User: The target is sulfhydryl oxidase from Dinophyceae: MSASLQTSNETTDICGAQWLLLWTTAAYSPEVPNRDEKEALETFFHKFQDLCRDGPYAHGYSRAVKEHGPPPVTSRRELMLWLCTAENRCLKAAGLATNRCRYFDLMSRWRYADGYL

The starting antibody Fv, with heavy (HC) and light (LC) chains each numbered sequentially: VH: DVQLQESGPSLVKPSQTLSLTCSVTGDSIRNKYWSWIRKFPGNRLEYMGFVLTKEFTIYNPSLKSRISITRDTSKNQYYLDLNSVTTEDTATYYCANGELYYWGQGTLVTVSA VL: DIVLTQSPATLSVTPGNSVSLSCRASQSVKEYLHWYQQKSHESPRLLIKYASQSESGIPSRFSGSGSGTDFTLSINSVETEDFGMYFCQQNLDDIFTFGGGTKLEIK

The two are predicted to dock like this:
Amino acid sequence: MSASLQTSNETTDICGAQWLLLWTTAAYSPEVPNRDEKEALETFFHKFQDLCRDGPYAHGYSRAVKEHGPPPVTSRRELMLWLCTAENRCLKAAGLATNRCRYFDLMSRWRYADGYL
Amino acid sequence: DVQLQESGPSLVKPSQTLSLTCSVTGDSIRNKYWSWIRKFPGNRLEYMGFVLTKEFTIYNPSLKSRISITRDTSKNQYYLDLNSVTTEDTATYYCANGELYYWGQGTLVTVSA
Amino acid sequence: DIVLTQSPATLSVTPGNSVSLSCRASQSVKEYLHWYQQKSHESPRLLIKYASQSESGIPSRFSGSGSGTDFTLSINSVETEDFGMYFCQQNLDDIFTFGGGTKLEIK
């Protein structure tokens, strides 16, 4: 499996592609970023333009940033937990089942995504 | 740097609710998670849980039905409420940042009739 | 739940000698194991994070090693200011747990 499968088939949608990028960037960030890594992560997550316009995730990342401020980048745990709560707000607003936000479950899913642990 | 300070009563009667406040200075509590820990007589430490957002908390299962951790971002404070206390809840209570790098000074709470 | 067992419970040492404190986890915590010092009437102080990474400002005589289930805090040439309690803590899971502690005292 490769990340490129997200760009060319029926399951490719803008919202899915954007959330996959957010999740994998967070999951493969350092556990505790150094100064330069924090600056890079801040730039990415604080400047990320949410182009998702339809479905349950429509504007979900931008809305979460507006409501709660940008995600913390001081640790991977904080960043991933923040992303989980942001996604859950979208799911809850759509009447869909929310995810359990536990760091190790998120790490198993997104850092080891091919395994679907 | 980040400083945390616990405040609240030092004596609580059994069956009542223990309520503590953590005041945070030097950083905003928004977008970060914030913890409560307690130390029993005999030096046993217990992680009680954390709050990240108004709607997201994680609690130690041993306390699940009795514990509530809330926050007020406008005051830069977060709170511990522990219901139906007994003498076994006598401990020094600490607030700390989520990763436990910065701790408050601790406050001893005695549960006694 | 992840149980951390520290040994010995009490360790008596003459200043200038070196000691090792043990922490064992009931299941692998990988490198998610941290060491704290707590002196009387003080809050816990982080010494070592992620098994072996010294926190800023911690004297070099403190070092940590191990991974998985077996971890060691080493204090080379103990000083009088080092006496107190030492705790290990895991944060692999979001419900953190602590060891029972090792009391380091003067012999």

Expert: All structures and binding outcomes here are computed, not measured.

User: LC Asn91 packs against target Arg77 and hydrogen-bonds to it through the backbone. With N91E, is predicted binding stronger or weaker?

Expert: Much weaker, with no reliable pose. Glutamate might seem to suit arginine, but HC Glu99 and LC Asp94 already pair with Arg77, so a third acid may crowd the site.

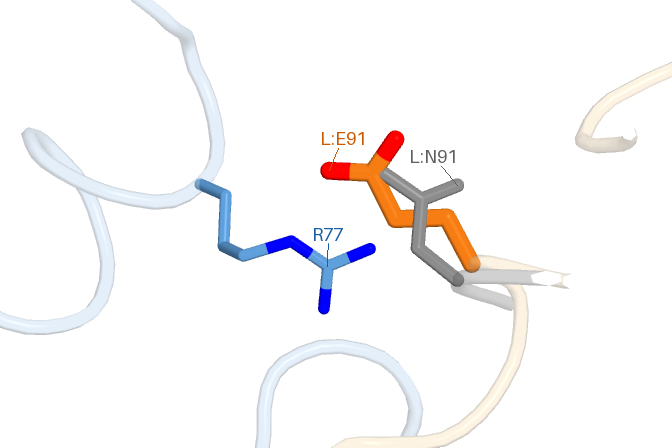
LC N91E laid onto the earlier pose beside target Arg77, with the old side chain gray, the new orange and the target blue. In every panel, a dashed line is a polar contact in that particular model; some don't hold up in repeat predictions, and the text doesn't count them.

User: HC Arg30 hydrogen-bonds to the backbone of target Glu67 and His68. HC Tyr101 grazes target Val32, and LC Phe96 grazes Arg77. Do HC R30L, HC Y101H and LC F96W improve predicted binding?

Expert: No, they worsen it, and the pose is uncertain. Leucine cannot make arginine's side-chain hydrogen bonds, though any of the three could be responsible.

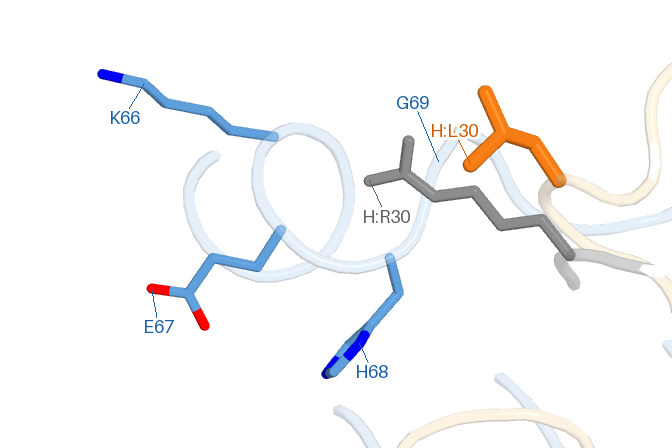
HC R30L with target Lys66, Glu67, His68 and Gly69.

User: HC Tyr33 lies against target Arg77 and Glu78. Should Y33E count as a predicted gain in binding?

Expert: No, as a large loss, without a dependable pose. It probably removes a broad packing surface while placing negative charge beside Glu78.

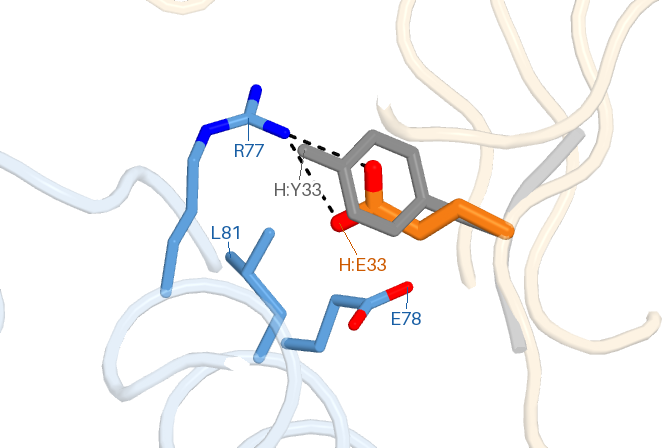
HC Y33E with target Arg77, Glu78 and Leu81.

User: HC Leu52 touches target Leu81. LC Asn91 contacts Arg77, while LC Asp94 salt-bridges Arg77 and contacts Arg102 and the Tyr103 backbone. How does HC L52M with LC N91V and D94P fare?

Expert: Far worse than the current lead in the predictions, with no clear placement. Proline gives up the salt bridge and may distort the loop, but its effect isn't isolated.

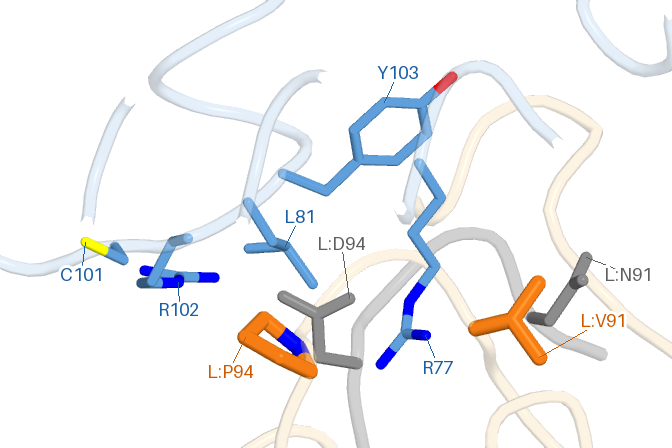
LC D94P and N91V with target Arg77, Leu81, Cys101, Arg102 and Tyr103.

User: LC Tyr50 rests on target Glu31 and Val32, and LC Ile95 brushes Arg102. Do Y50R and I95Y push predicted affinity up or down?

Expert: Sharply down, and no pose is trustworthy. Arginine could complement Glu31 but may replace the ring's packing poorly. The bulkier Tyr95 could also be responsible.

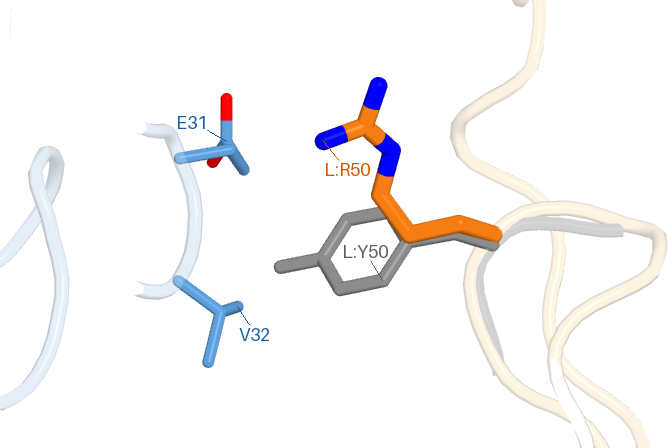
LC Y50R laid onto the earlier pose beside target Glu31 and Val32.

User: LC Leu92 packs against target Phe104. Should L92F bind worse than the current lead?

Expert: Yes, it is predicted to, and its pose is unresolved. Two aromatic rings can pair well, but this spot may fit the smaller leucine better.

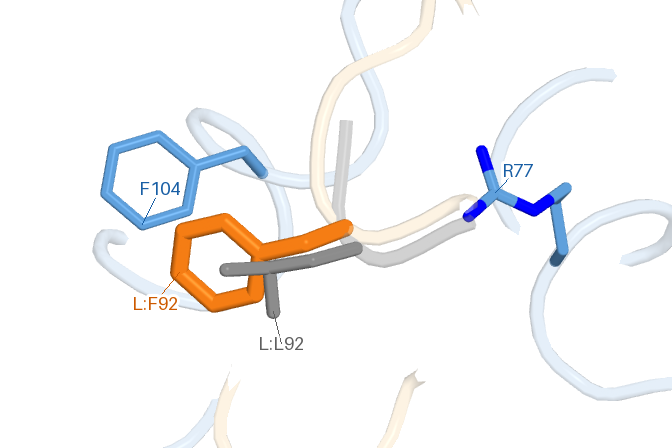
LC L92F with target Arg77 and Phe104.

User: HC Asn31 hydrogen-bonds to the backbone of target His68 and Pro70. LC Lys30 skims Phe104, and LC Tyr50 covers Glu31 and Val32. Would HC N31M with LC K30V and Y50R be stronger or weaker?

Expert: Much weaker, by prediction, with no settled pose. Methionine lacks the amide that suits exposed backbone, although the other two changes may matter as much.

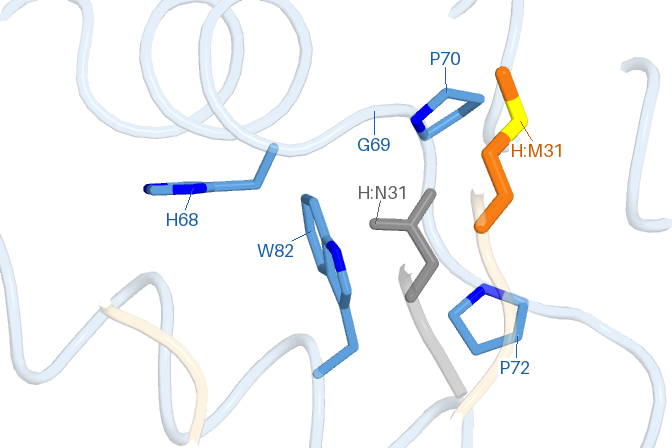
HC N31M with target His68, Gly69, Pro70, Pro72 and Trp82.

User: HC Glu99 hydrogen-bonds to target Ser75 and salt-bridges Arg77. Does E99M, along with Y50K at the LC tyrosine facing Glu31 and Val32, make a better binder?

Expert: No, the model finds it far worse and cannot place it reliably. Losing the charge pair, the ring or both could explain that.

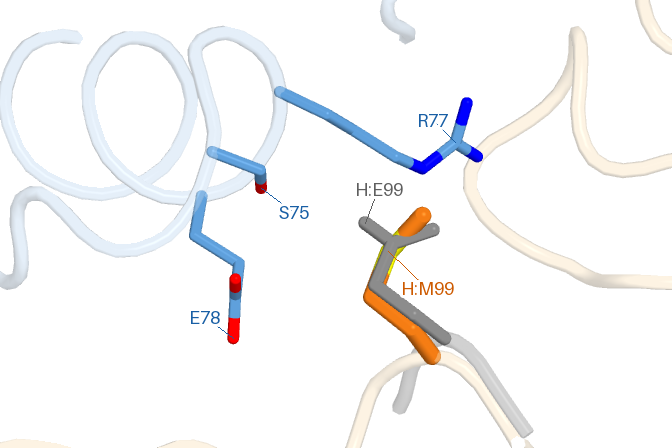
HC E99M with target Ser75, Arg77 and Glu78.

User: LC Lys30 makes only glancing contact with target Phe104. Is K30V alone a predicted gain?

Expert: No, a large loss, with an uncertain pose. That faint contact doesn't explain it. This change could, however, account for the earlier triple design's decline.

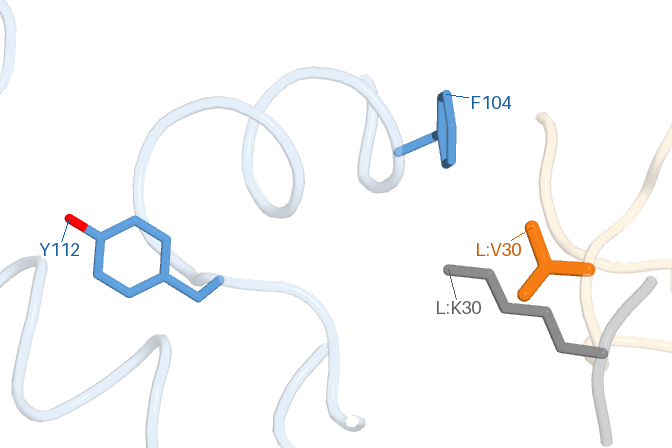
LC K30V with target Phe104 and Tyr112.

User: LC Phe96 just reaches target Arg77. How does F96G compare with the current lead?

Expert: It is predicted to fare far worse, with no convincing pose. This position usually sits between the antibody's chains, so the ring may support the binding loops.

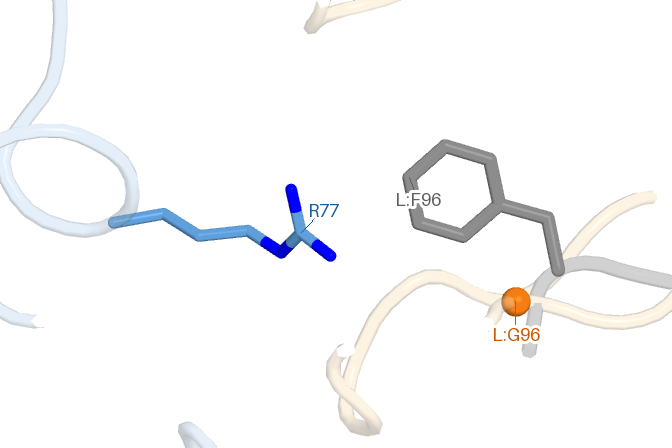
LC F96G with target Arg77.

User: LC Tyr32 hydrogen-bonds to target Glu31 and packs against it and Tyr103. Does Y32I move predicted affinity up or down?

Expert: Steeply down, leaving the pose in doubt. Isoleucine lacks both the hydroxyl and the flat ring, which probably work together here.

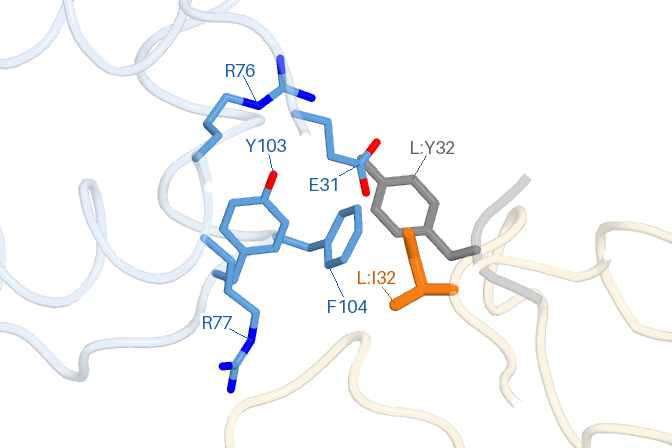
LC Y32I with target Glu31, Arg76, Arg77, Tyr103 and Phe104.

User: HC Lys32 lightly touches target Pro72 and Glu78. Should K32R bind worse than the current lead?

Expert: No, it is predicted to bind better and becomes the current lead. Arg32 packs against target Thr74, and the HC Tyr33 backbone gains a hydrogen bond to Glu78. HC Phe50 now reaches Leu81 and HC Glu55 reaches His68, though HC Glu99 loses its salt bridge to Arg77. Arginine's longer, broader side chain probably fills this edge better while keeping a positive charge near Glu78.

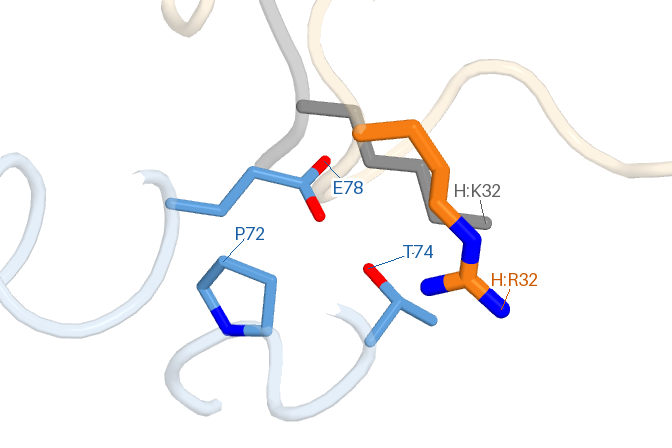
HC K32R with target Pro72, Thr74 and Glu78.

User: HC Phe50 now meets target Leu81, and LC Phe96 grazes Arg77. Would HC F50L with LC F96I be stronger or weaker?

Expert: Much weaker in the model, with no firm pose. Both remain hydrophobic, so ring size or shape may matter, but their effects can't be separated.

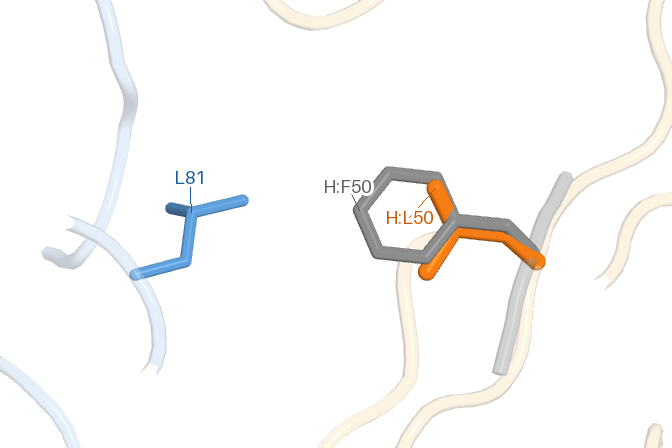
HC F50L laid onto the earlier pose beside target Leu81.

User: HC Phe56 packs against target Leu81, Thr85 and Cys101. HC Ile58 brushes Cys101 and Arg102, and the LC Asn91 backbone bonds to Arg77. Do HC F56N, HC I58L and LC N91S make a better binder?

Expert: Yes, a far better one by prediction, and it becomes the current lead. The pose shifts. Asn56 hydrogen-bonds to target Arg102 and the backbone of Asn99 and Cys101, Leu58 packs against Arg102, and Ser91 keeps its backbone bond. HC Arg32 moves its packing from Thr74 to Glu78, while HC Tyr33 replaces HC Phe50 against Leu81. Smaller residues at 56 and 91 may let the antibody settle more snugly, but no single change can be credited.

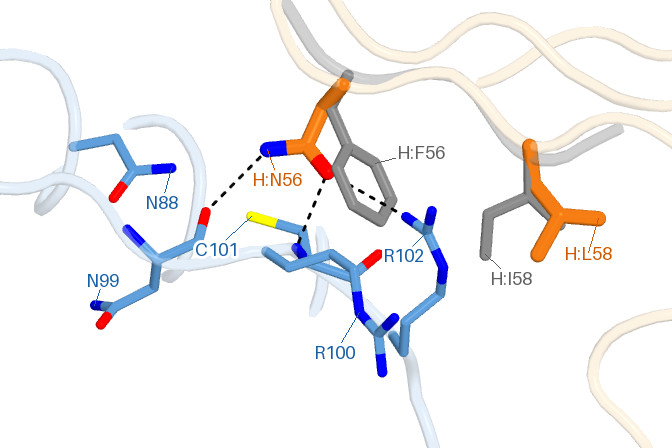
HC F56N and I58L with target Asn88, Asn99, Arg100, Cys101 and Arg102, the old binder laid onto the new pose.

User: HC Lys54 has no lasting target contact, while HC Asn56 bonds to target Asn99, Cys101 and Arg102. Are K54G and N56T together a predicted gain?

Expert: Yes, and this design becomes the current lead. Gly54 only grazes target His68, and Thr56 only grazes Thr85. However, HC Thr53 now packs against His68 and hydrogen-bonds to Thr85, and LC Asp93 gains a salt bridge to Arg102. Some packing is lost, including HC Tyr33 against Arg77. The pair may let the HC loop reseat, and Asn56's hydrogen bonds appear dispensable.

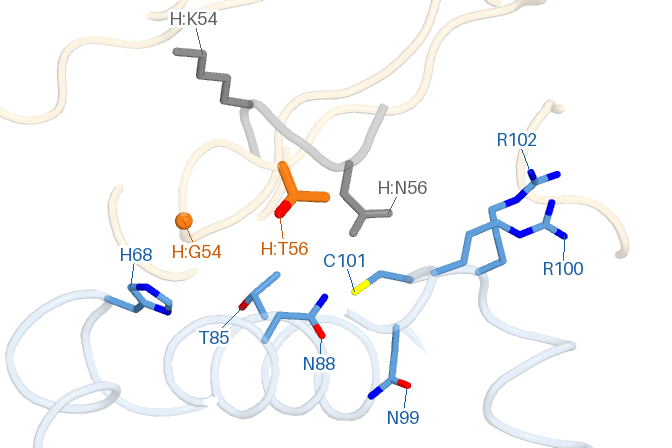
HC N56T and K54G with target His68, Thr85, Asn88, Asn99, Arg100, Cys101 and Arg102.

User: Which design is best overall?

Expert: This last one, carrying HC K32R, K54G, F56T and I58L plus LC N91S. It has a confidently modelled interface and is predicted to bind far better than the start: VH: DVQLQESGPSLVKPSQTLSLTCSVTGDSIRNRYWSWIRKFPGNRLEYMGFVLTGETTLYNPSLKSRISITRDTSKNQYYLDLNSVTTEDTATYYCANGELYYWGQGTLVTVSA VL: DIVLTQSPATLSVTPGNSVSLSCRASQSVKEYLHWYQQKSHESPRLLIKYASQSESGIPSRFSGSGSGTDFTLSINSVETEDFGMYFCQQSLDDIFTFGGGTKLEIK

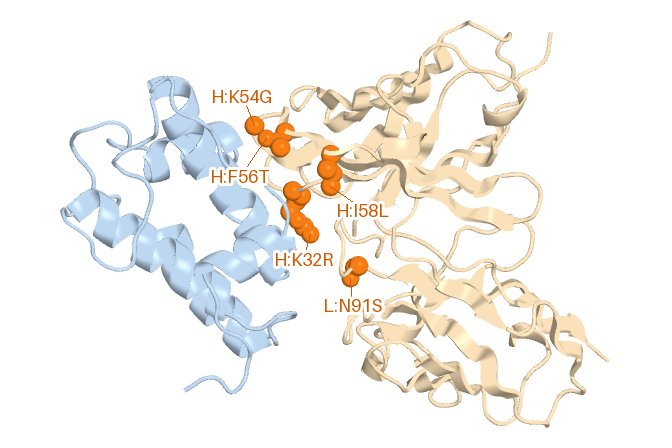
The final complex, with the target pale blue, the binder pale orange and changed side chains as orange spheres.

User: What does this target want from a binder?

Expert: The predictions favor complementary charges: HC Glu99 and LC Asp94 at target Arg77, LC Asp93 and Asp94 at Arg102, and HC Arg32 at Glu78. Polar HC Asn31 suits the target backbone from His68 to Pro70, and HC Thr53 suits Thr85.

For packing, they favor tyrosines at HC 33, against target Glu78 and Leu81, and at LC 32 and 50, around Glu31. Leucines at HC 52, HC 58 and LC 92 meet Leu81, Arg102 and Phe104, respectively. Small residues at HC 54, HC 56 and LC 91 do well, though they appear only in combined changes.

They disfavor glutamate at HC 33 or LC 91, phenylalanine at LC 92 and isoleucine at LC 32. LC Lys30 and Phe96 are also best kept, despite how little they touch the target.